# Nanobody variants against a Bacteroidales START-like domain

The nanobody covered two neighboring surfaces of its target, a START-like domain-containing protein from Bacteroidales. One was a helix bearing both charged and hydrophobic side chains. The other was a patch of strands and loops where aromatic rings lay among acidic residues.

Target sequence: MKKEKFHIEYIFDKVSRRSLWNHLTTALGLSAWFADEVIINDNLYTFKWSKEAQEATVIDSKPENFIRYRWVDEEDENAYFEFIIHTIELTGSTALEITDFSEPGEKKDSINLWDSQVEDLKRTLGI

Starting nanobody: EVQLVESGGGLVQPGGSLTLSCAASGSMFIGAYMAWYRQAPGKKRELVAGISPRLVTVYMDSVKGRFTISRDNAKNSVYLQMNSLRAEDTAVYYCAATWIPLGARFRYWGQGTLVTVSS

Predicted complex (target, then binder):
Amino acid sequence: MKKEKFHIEYIFDKVSRRSLWNHLTTALGLSAWFADEVIINDNLYTFKWSKEAQEATVIDSKPENFIRYRWVDEEDENAYFEFIIHTIELTGSTALEITDFSEPGEKKDSINLWDSQVEDLKRTLGI
Amino acid sequence: EVQLVESGGGLVQPGGSLTLSCAASGSMFIGAYMAWYRQAPGKKRELVAGISPRLVTVYMDSVKGRFTISRDNAKNSVYLQMNSLRAEDTAVYYCAATWIPLGARFRYWGQGTLVTVSS
Repeated sequence: MKKEKFHIEYIFDKVSRRSLWNHLTTALGLSAWFADEVIINDNLYTFKWSKEAQEATVIDSKPENFIRYRWVDEEDENAYFEFIIHTIELTGSTALEITDFSEPGEKKDSINLWDSQVEDLKRTLGI
Repeated sequence: EVQLVESGGGLVQPGGSLTLSCAASGSMFIGAYMAWYRQAPGKKRELVAGISPRLVTVYMDSVKGRFTISRDNAKNSVYLQMNSLRAEDTAVYYCAATWIPLGARFRYWGQGTLVTVSS
């Protein structure tokens, strides 16, 4: 069954591009909000929660701009999740764009769940 | 094997309250994202509320201010307090769990408990 791509944008006022980038890409940063523990070997990221571990590979990235991950056990060849950081020129605000994939008809629920996780990230960043 | 068992459903008048409970067996609960979904007849299943292992919550718009999700890690249980119930809240309510809620990929589901809101 083919998953559906979706896209979300969040505004991170008063957060530097570098700080946000570190929380999306480093073991310390990701373990503050995304997983309980993160282990990185080259492009292989191991995310751990309690007794569960899942692995993702970085399939493309550009420092402080974007990083694209794919779950190793992902069955849909086209599915990935991606973080893009950009600056809104008019306001100077840092923005986080997320791309992810969901089962058909579950996009709104997936967005709500991302809202929950991004809220935890914002709390970690002090905003 | 993980099992989720819901309880607390029933018939209630509009404006009334119910508390749903979900008991999880096994050790998955502590690190799991827990959620309540509901499905009314002829409608697709929808996320009602979710709670992370770090107690970050999310609610669908129509239940904000009326429903509260909570968890008790010592009892491996998640709860949904439902206040100011309306006829449109009538549905089978399901407890769901996953390690990673991305893409709404909930791996474990309970059997459901029926909530009927009617005069």

Numbering is sequential along each chain and follows no antibody scheme. At the start, binder Y33, L47 and CDR2 lay along the target helix from D109 to R123, while CDR3 reached from that helix to target F34, W49 and W71. All structures and outcomes here are computed, and none has been confirmed by experiment. Each round was built on, and compared with, the incumbent, the best design up to that point.

## Round 1: R54G/W99R/P101I/G103A

R54G/W99R/P101I/G103A ranked lower than the start. Binder R54 had formed a salt bridge with target D120, W99 had rested on target W49 and E52, P101 had met the helix, and the G103 backbone had hydrogen-bonded to target D100. The variant could not be placed reliably, so its contacts were unknown.

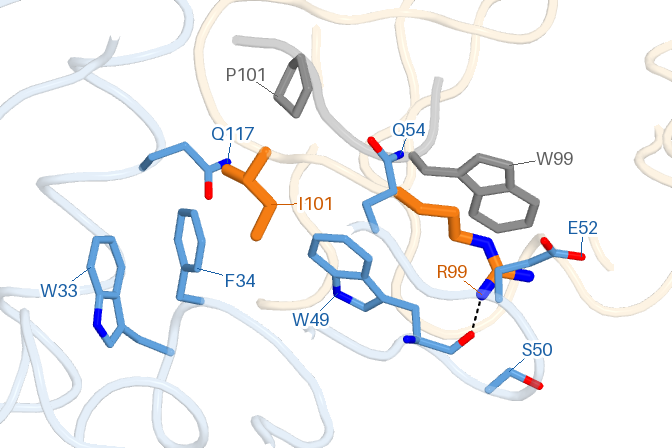
W99R/P101I near target W49, E52 and Q117, with old side chains gray, new ones orange and target residues blue. The close-ups each come from a single predicted structure, whose polar contacts are dashed; some don't hold up in repeat predictions, and the text doesn't count them.

## Round 2: V58N/I100L/L102F/R105Q

V58N/I100L/L102F/R105Q was computed to be unfavorable. Binder V58 had sat on the helix, while I100, L102 and R105 had converged on target W71. No dependable pose emerged. Reshaping side chains around a shared ring may have spoiled their fit, although no change was isolated.

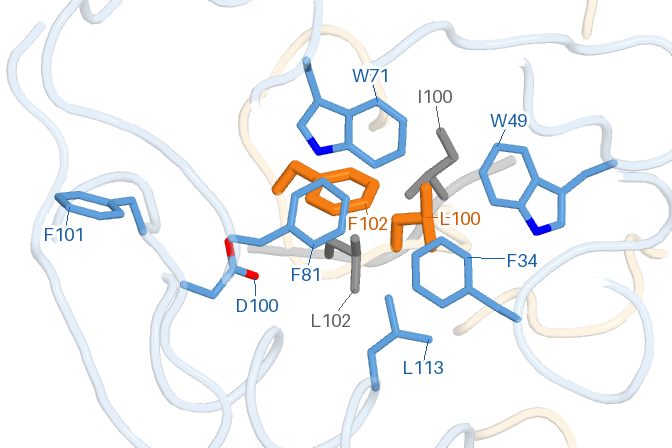
I100L/L102F among target F34, W49 and W71.

## Round 3: W99R/I100R/G103A

With W99R/I100R/G103A, the modelled interface deteriorated sharply. Binder W99 and I100 had covered target W49, with I100 also reaching W71. Arginines there would plausibly have buried charge on a hydrophobic surface, but the new pose was too uncertain to show this.

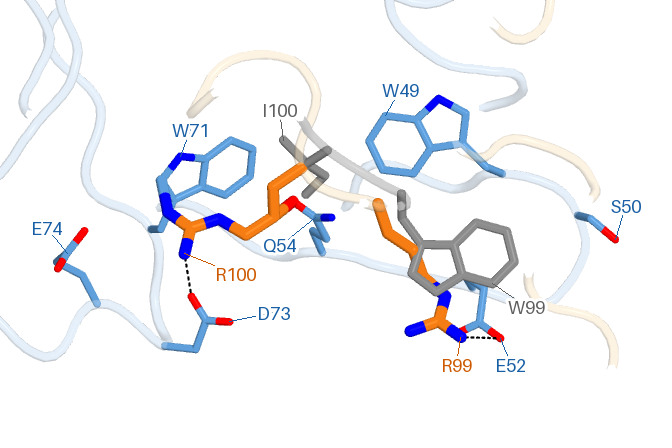
I100R/W99R beside target W49, E52 and W71.

## Round 4: S27R/G31L

The CDR1 pair S27R/G31L ranked far lower. Binder S27 and G31 had only grazed target K51 and W49, respectively, and the variant had no trustworthy placement. Such faint contacts did not explain so large a loss.

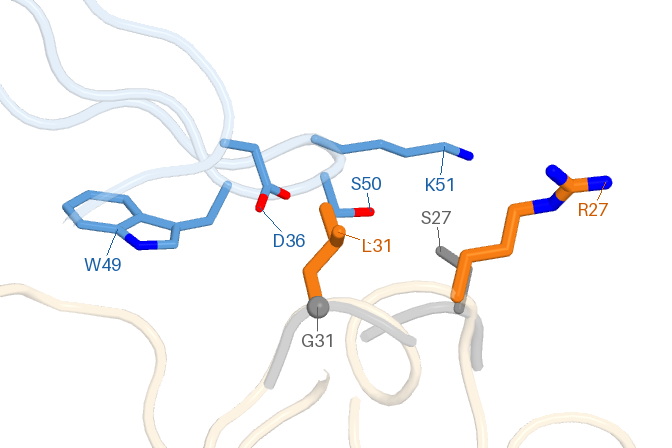
S27R/G31L laid onto the earlier pose, near target D36, W49 and K51.

## Round 5: S27R/G31S/V56I

S27R/G31S/V56I ranked higher and became the incumbent. Binder S31 hydrogen-bonded to target D36 and leaned on W49, which glycine had hardly reached. In CDR2, I56 kept valine's contacts with target S116, E119 and R123 and added D120. These gains may have outweighed bringing binder R27 close to the similarly positive target K51.

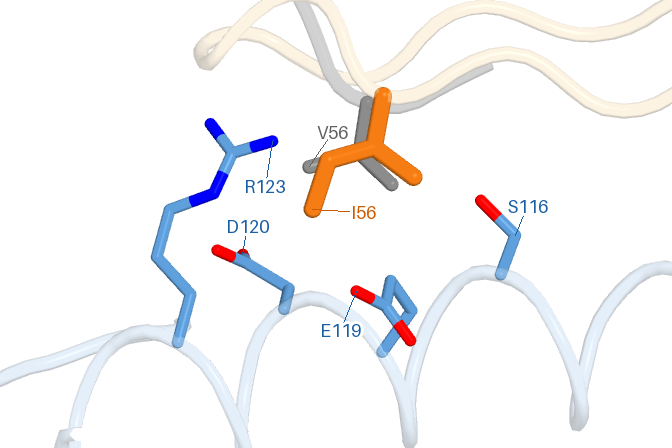
V56I against target S116, E119, D120 and R123.

## Round 6: R54T/I56R

R54T/I56R was computed to be strongly unfavorable. Binder R54 had paired with target D120 and hydrogen-bonded to T124, while I56 had fitted against the same helix. The variant's position was unresolved, but threonine may have been too short for the first job and arginine too long for the second.

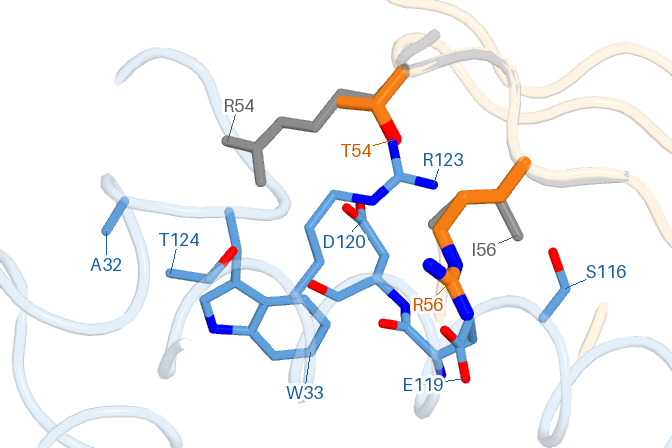
I56R/R54T superposed on the earlier pose, with target D120, R123 and T124.

## Round 7: Y33R/I56E/L102W/R105Y

The modelled interface deteriorated greatly with Y33R/I56E/L102W/R105Y. Binder Y33 had hydrogen-bonded to target S116, L102 had nestled among aromatic rings, and R105 had formed salt bridges with target D73 and E74. No reliable pose remained. Possible causes included crowding by tryptophan, lost charge pairing, and repulsion of binder E56 by target E119 and D120.

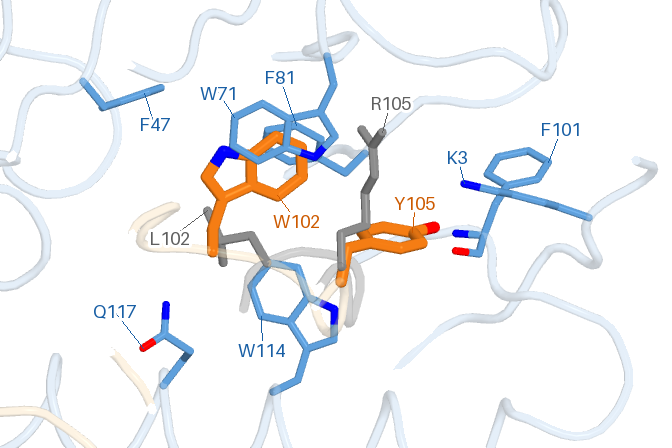
L102W/R105Y laid onto the earlier pose, with target W71, F81 and W114.

## Round 8: R27S/S31F/P101I/G103A

R27S/S31F/P101I/G103A ranked lower. Binder S27 eased the charge conflict with target K51, and I101 preserved proline's contacts. However, F31 traded the bond to target D36 for contact with S50, and A103 lost the backbone bond to target D100. Those losses perhaps outweighed a new salt bridge between binder D61 and target K108.

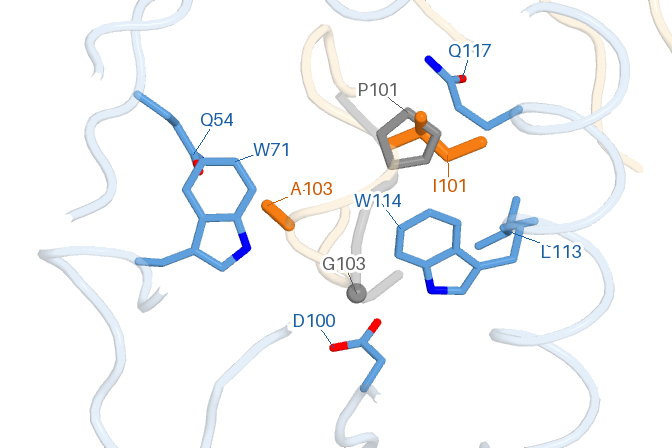
P101I/G103A near target D100, L113 and Q117.

## Round 9: M28D/I56S/T98A/W99Y

M28D/I56S/T98A/W99Y improved the modelled interface and was carried forward. The small, polar binder S56 hydrogen-bonded to target S116, D120 and R123, where isoleucine had only packed. Target D120 also gained a bond from binder S52 while losing its salt bridge with R54.

Binder D28 bonded to target S50, whereas methionine had made no lasting contact. Y99 retained tryptophan's packing against target W49 and E52, and position 98 stayed off the interface. The added hydrogen bonds were a likely source of the gain, though no single change could be credited.

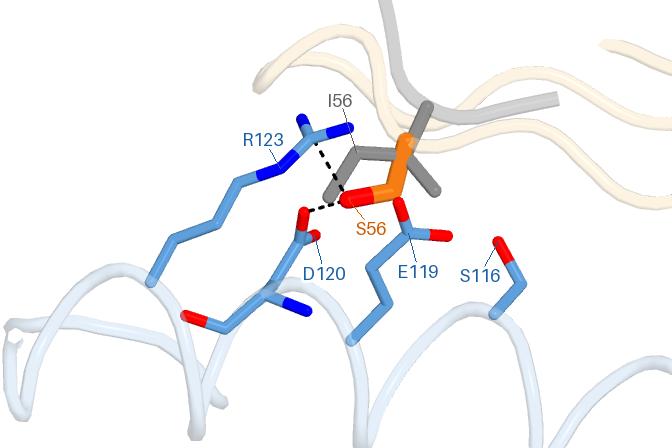
I56S beside target S116, E119, D120 and R123.

## Round 10: R54H/T57Y/Y59M

R54H/T57Y/Y59M, all in CDR2, was computed to be unfavorable. Binder R54 had by now spanned from the target helix to the backbone of A32 and W33, whereas histidine engaged only D120. Binder positions 57 and 59 were marginal before and after, making the lost reach at 54 the likeliest cause.

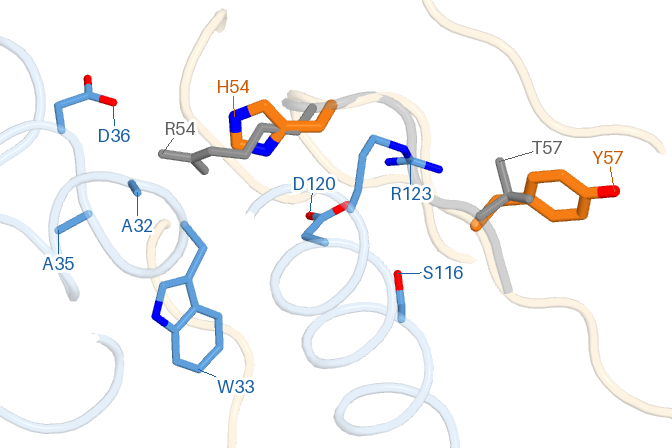
R54H/T57Y with target A32, W33, S116 and D120.

## Round 11: S31L

S31L ranked higher and was kept. Leucine gave up serine's hydrogen bond to target D36 and packed against both D36 and W49, while binder R27 left target K51 for a salt bridge with E52. Covering the tryptophan with an aliphatic group probably helped. The same leucine had been part of the steep loss in round 4, so its value apparently depended on the surrounding sequence.

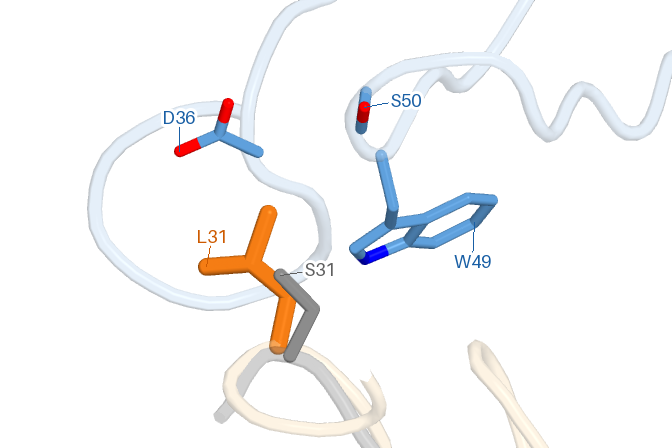
S31L next to target D36, W49 and S50.

## Round 12: R54I/Y99I/L102F

R54I/Y99I/L102F ranked far below the incumbent. Isoleucine could reproduce neither the bonds from binder R54 to the target backbone nor the flat ring that Y99 had laid on target W49. Phenylalanine may also have crowded the space beside target F34 and W114. Without a credible pose, these explanations remained conjecture.

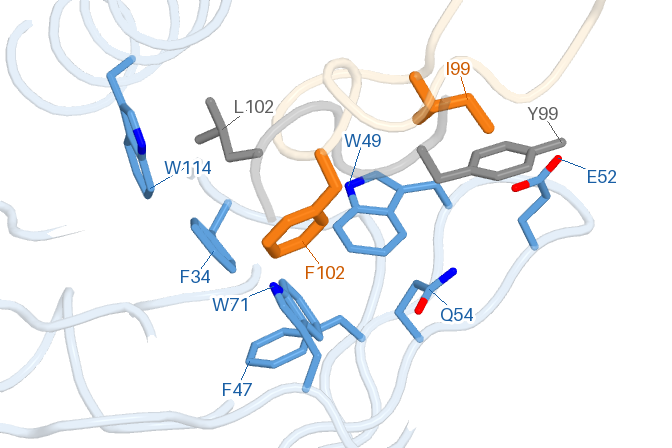
L102F/Y99I among target F34, W49, E52 and W114.

## Round 13: Y108I

Y108I alone made the modelled interface deteriorate severely. This CDR3 tyrosine had hydrogen-bonded to target E52, and isoleucine found no stable partner. The salt bridge from binder R27 to E52 also disappeared, and binder L102 exchanged target L113 for W71. The tyrosine thus seemed to help hold both loops in position.

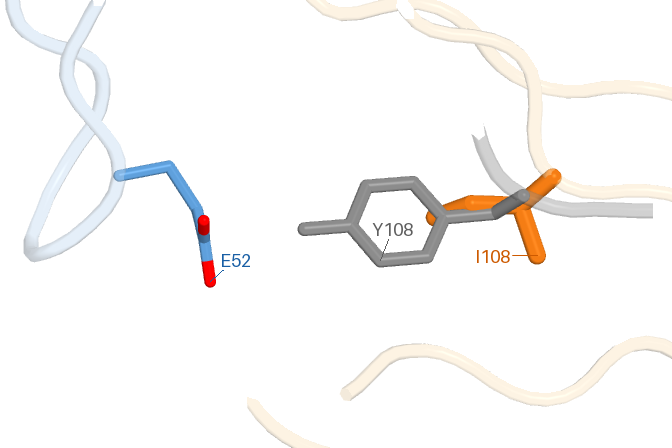
Y108I opposite target E52.

## Round 14: R54G/L55G/I100R

R54G/L55G/I100R was computed to be highly unfavorable. Binder I100 had been surrounded by target F34, F47, W49 and W71, probably a poor setting for a charge. L55 had scarcely met the target, but the glycines removed the R54 side chain and may have loosened CDR2. The variant's placement was uncertain.

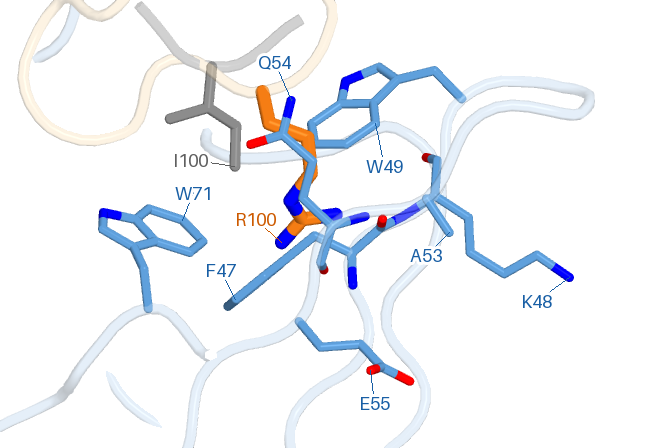
I100R superposed on the earlier pose, among target F47, W49 and W71.

## Round 15: T57S

T57S left the ranking essentially unchanged, and the incumbent kept threonine. Either side chain merely brushed target S116 and E119, so the missing methyl group presumably had little to do.

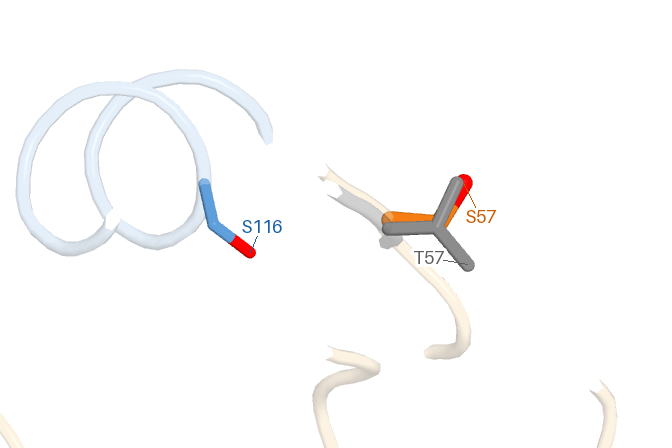
T57S near target S116.

## Round 16: R54K/L102V

R54K/L102V was computed to be favorable and replaced the incumbent. Binder K54 kept arginine's contacts with target A32, D120 and R123, let go of W33, and added a hydrogen bond to T124. V102 still touched target L113 and W114 but no longer F34 or Q117. Both changes conserved the chemistry of their sites, and their contributions could not be separated.

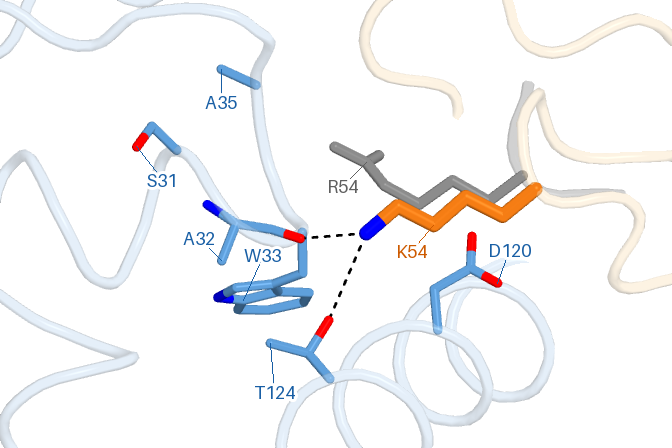
R54K with target A32, W33, D120 and T124.

## Round 17: S56T/V58A/G103A/R107Y

S56T/V58A/G103A/R107Y ranked much lower. Binder S56 had bonded to target D120 and R123, V58 had covered target N112 and S116, and R107 had paired with target D73. Thinner helix packing and the lost charge were plausible causes, but there was no firm pose to check them against.

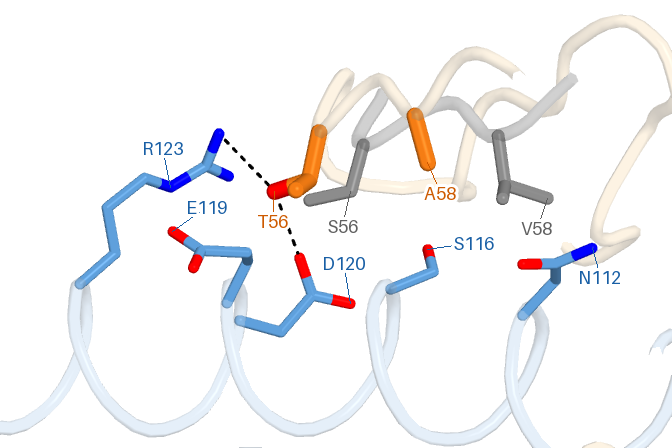
S56T/V58A along target N112, S116, D120 and R123.

## Round 18: L31F/Y99R/G103A

With L31F/Y99R/G103A, the modelled interface deteriorated steeply. Binder F31 and R99 kept their predecessors' packing, and R99 even added a salt bridge to target E52. A103 made only glancing contacts, while binder V102 lost target L113 and R105 lost its bond to target Q54. These mixed shifts did not account for the size of the drop.

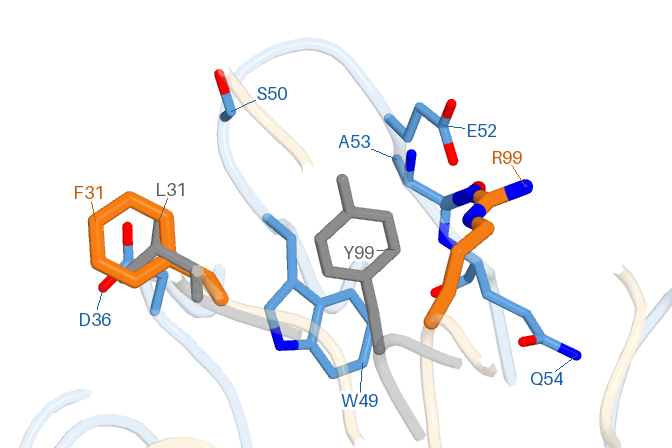
Y99R/L31F near target D36, W49, E52 and Q54.

## The resulting design

The best design overall came from round 16 and ranked far higher than the start, with a confidently predicted interface. It carried S27R/M28D/G31L/R54K/V56S/T98A/W99Y/L102V.

Final nanobody: EVQLVESGGGLVQPGGSLTLSCAASGRDFILAYMAWYRQAPGKKRELVAGISPKLSTVYMDSVKGRFTISRDNAKNSVYLQMNSLRAEDTAVYYCAAAYIPVGARFRYWGQGTLVTVSS

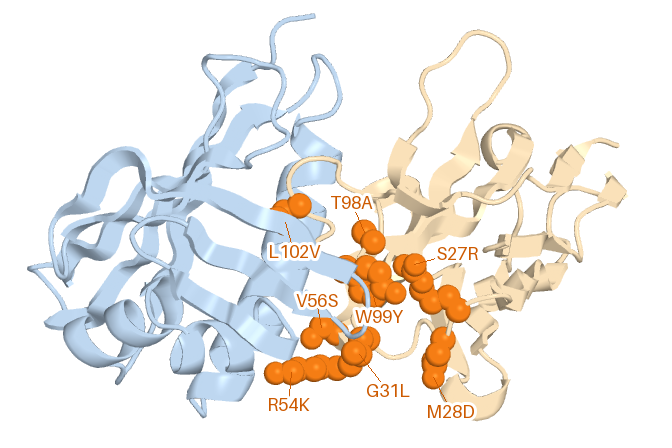
The whole final complex, with the target pale blue, the binder pale orange and side chains that differ from the start as orange spheres.

## What the target wanted from a binder

Over the target's aromatic patch, the predictions favored hydrophobic binder residues: leucine at 31 in the later background, an aromatic ring at 99, isoleucine at 100 and a compact aliphatic side chain at 102. At the rim, binder R27 and Y108 engaged target E52, while R105 and R107 paired with target D73. Single changes gave the clearest support to binder L31 and Y108.

Along the helix, they favored a long, positive side chain at binder 54 and serines at 52 and 56 bonding to target D120. Binder Y33, L47, V58, P101 and F106 supplied the packing.

They disfavored shortening binder 54 to a neutral residue, arginine at 99 or 100, a charge at 56, an aromatic ring at 102 and alanine in place of G103. Each of these appeared only alongside other changes, so the advice to avoid them rests on the combinations tried.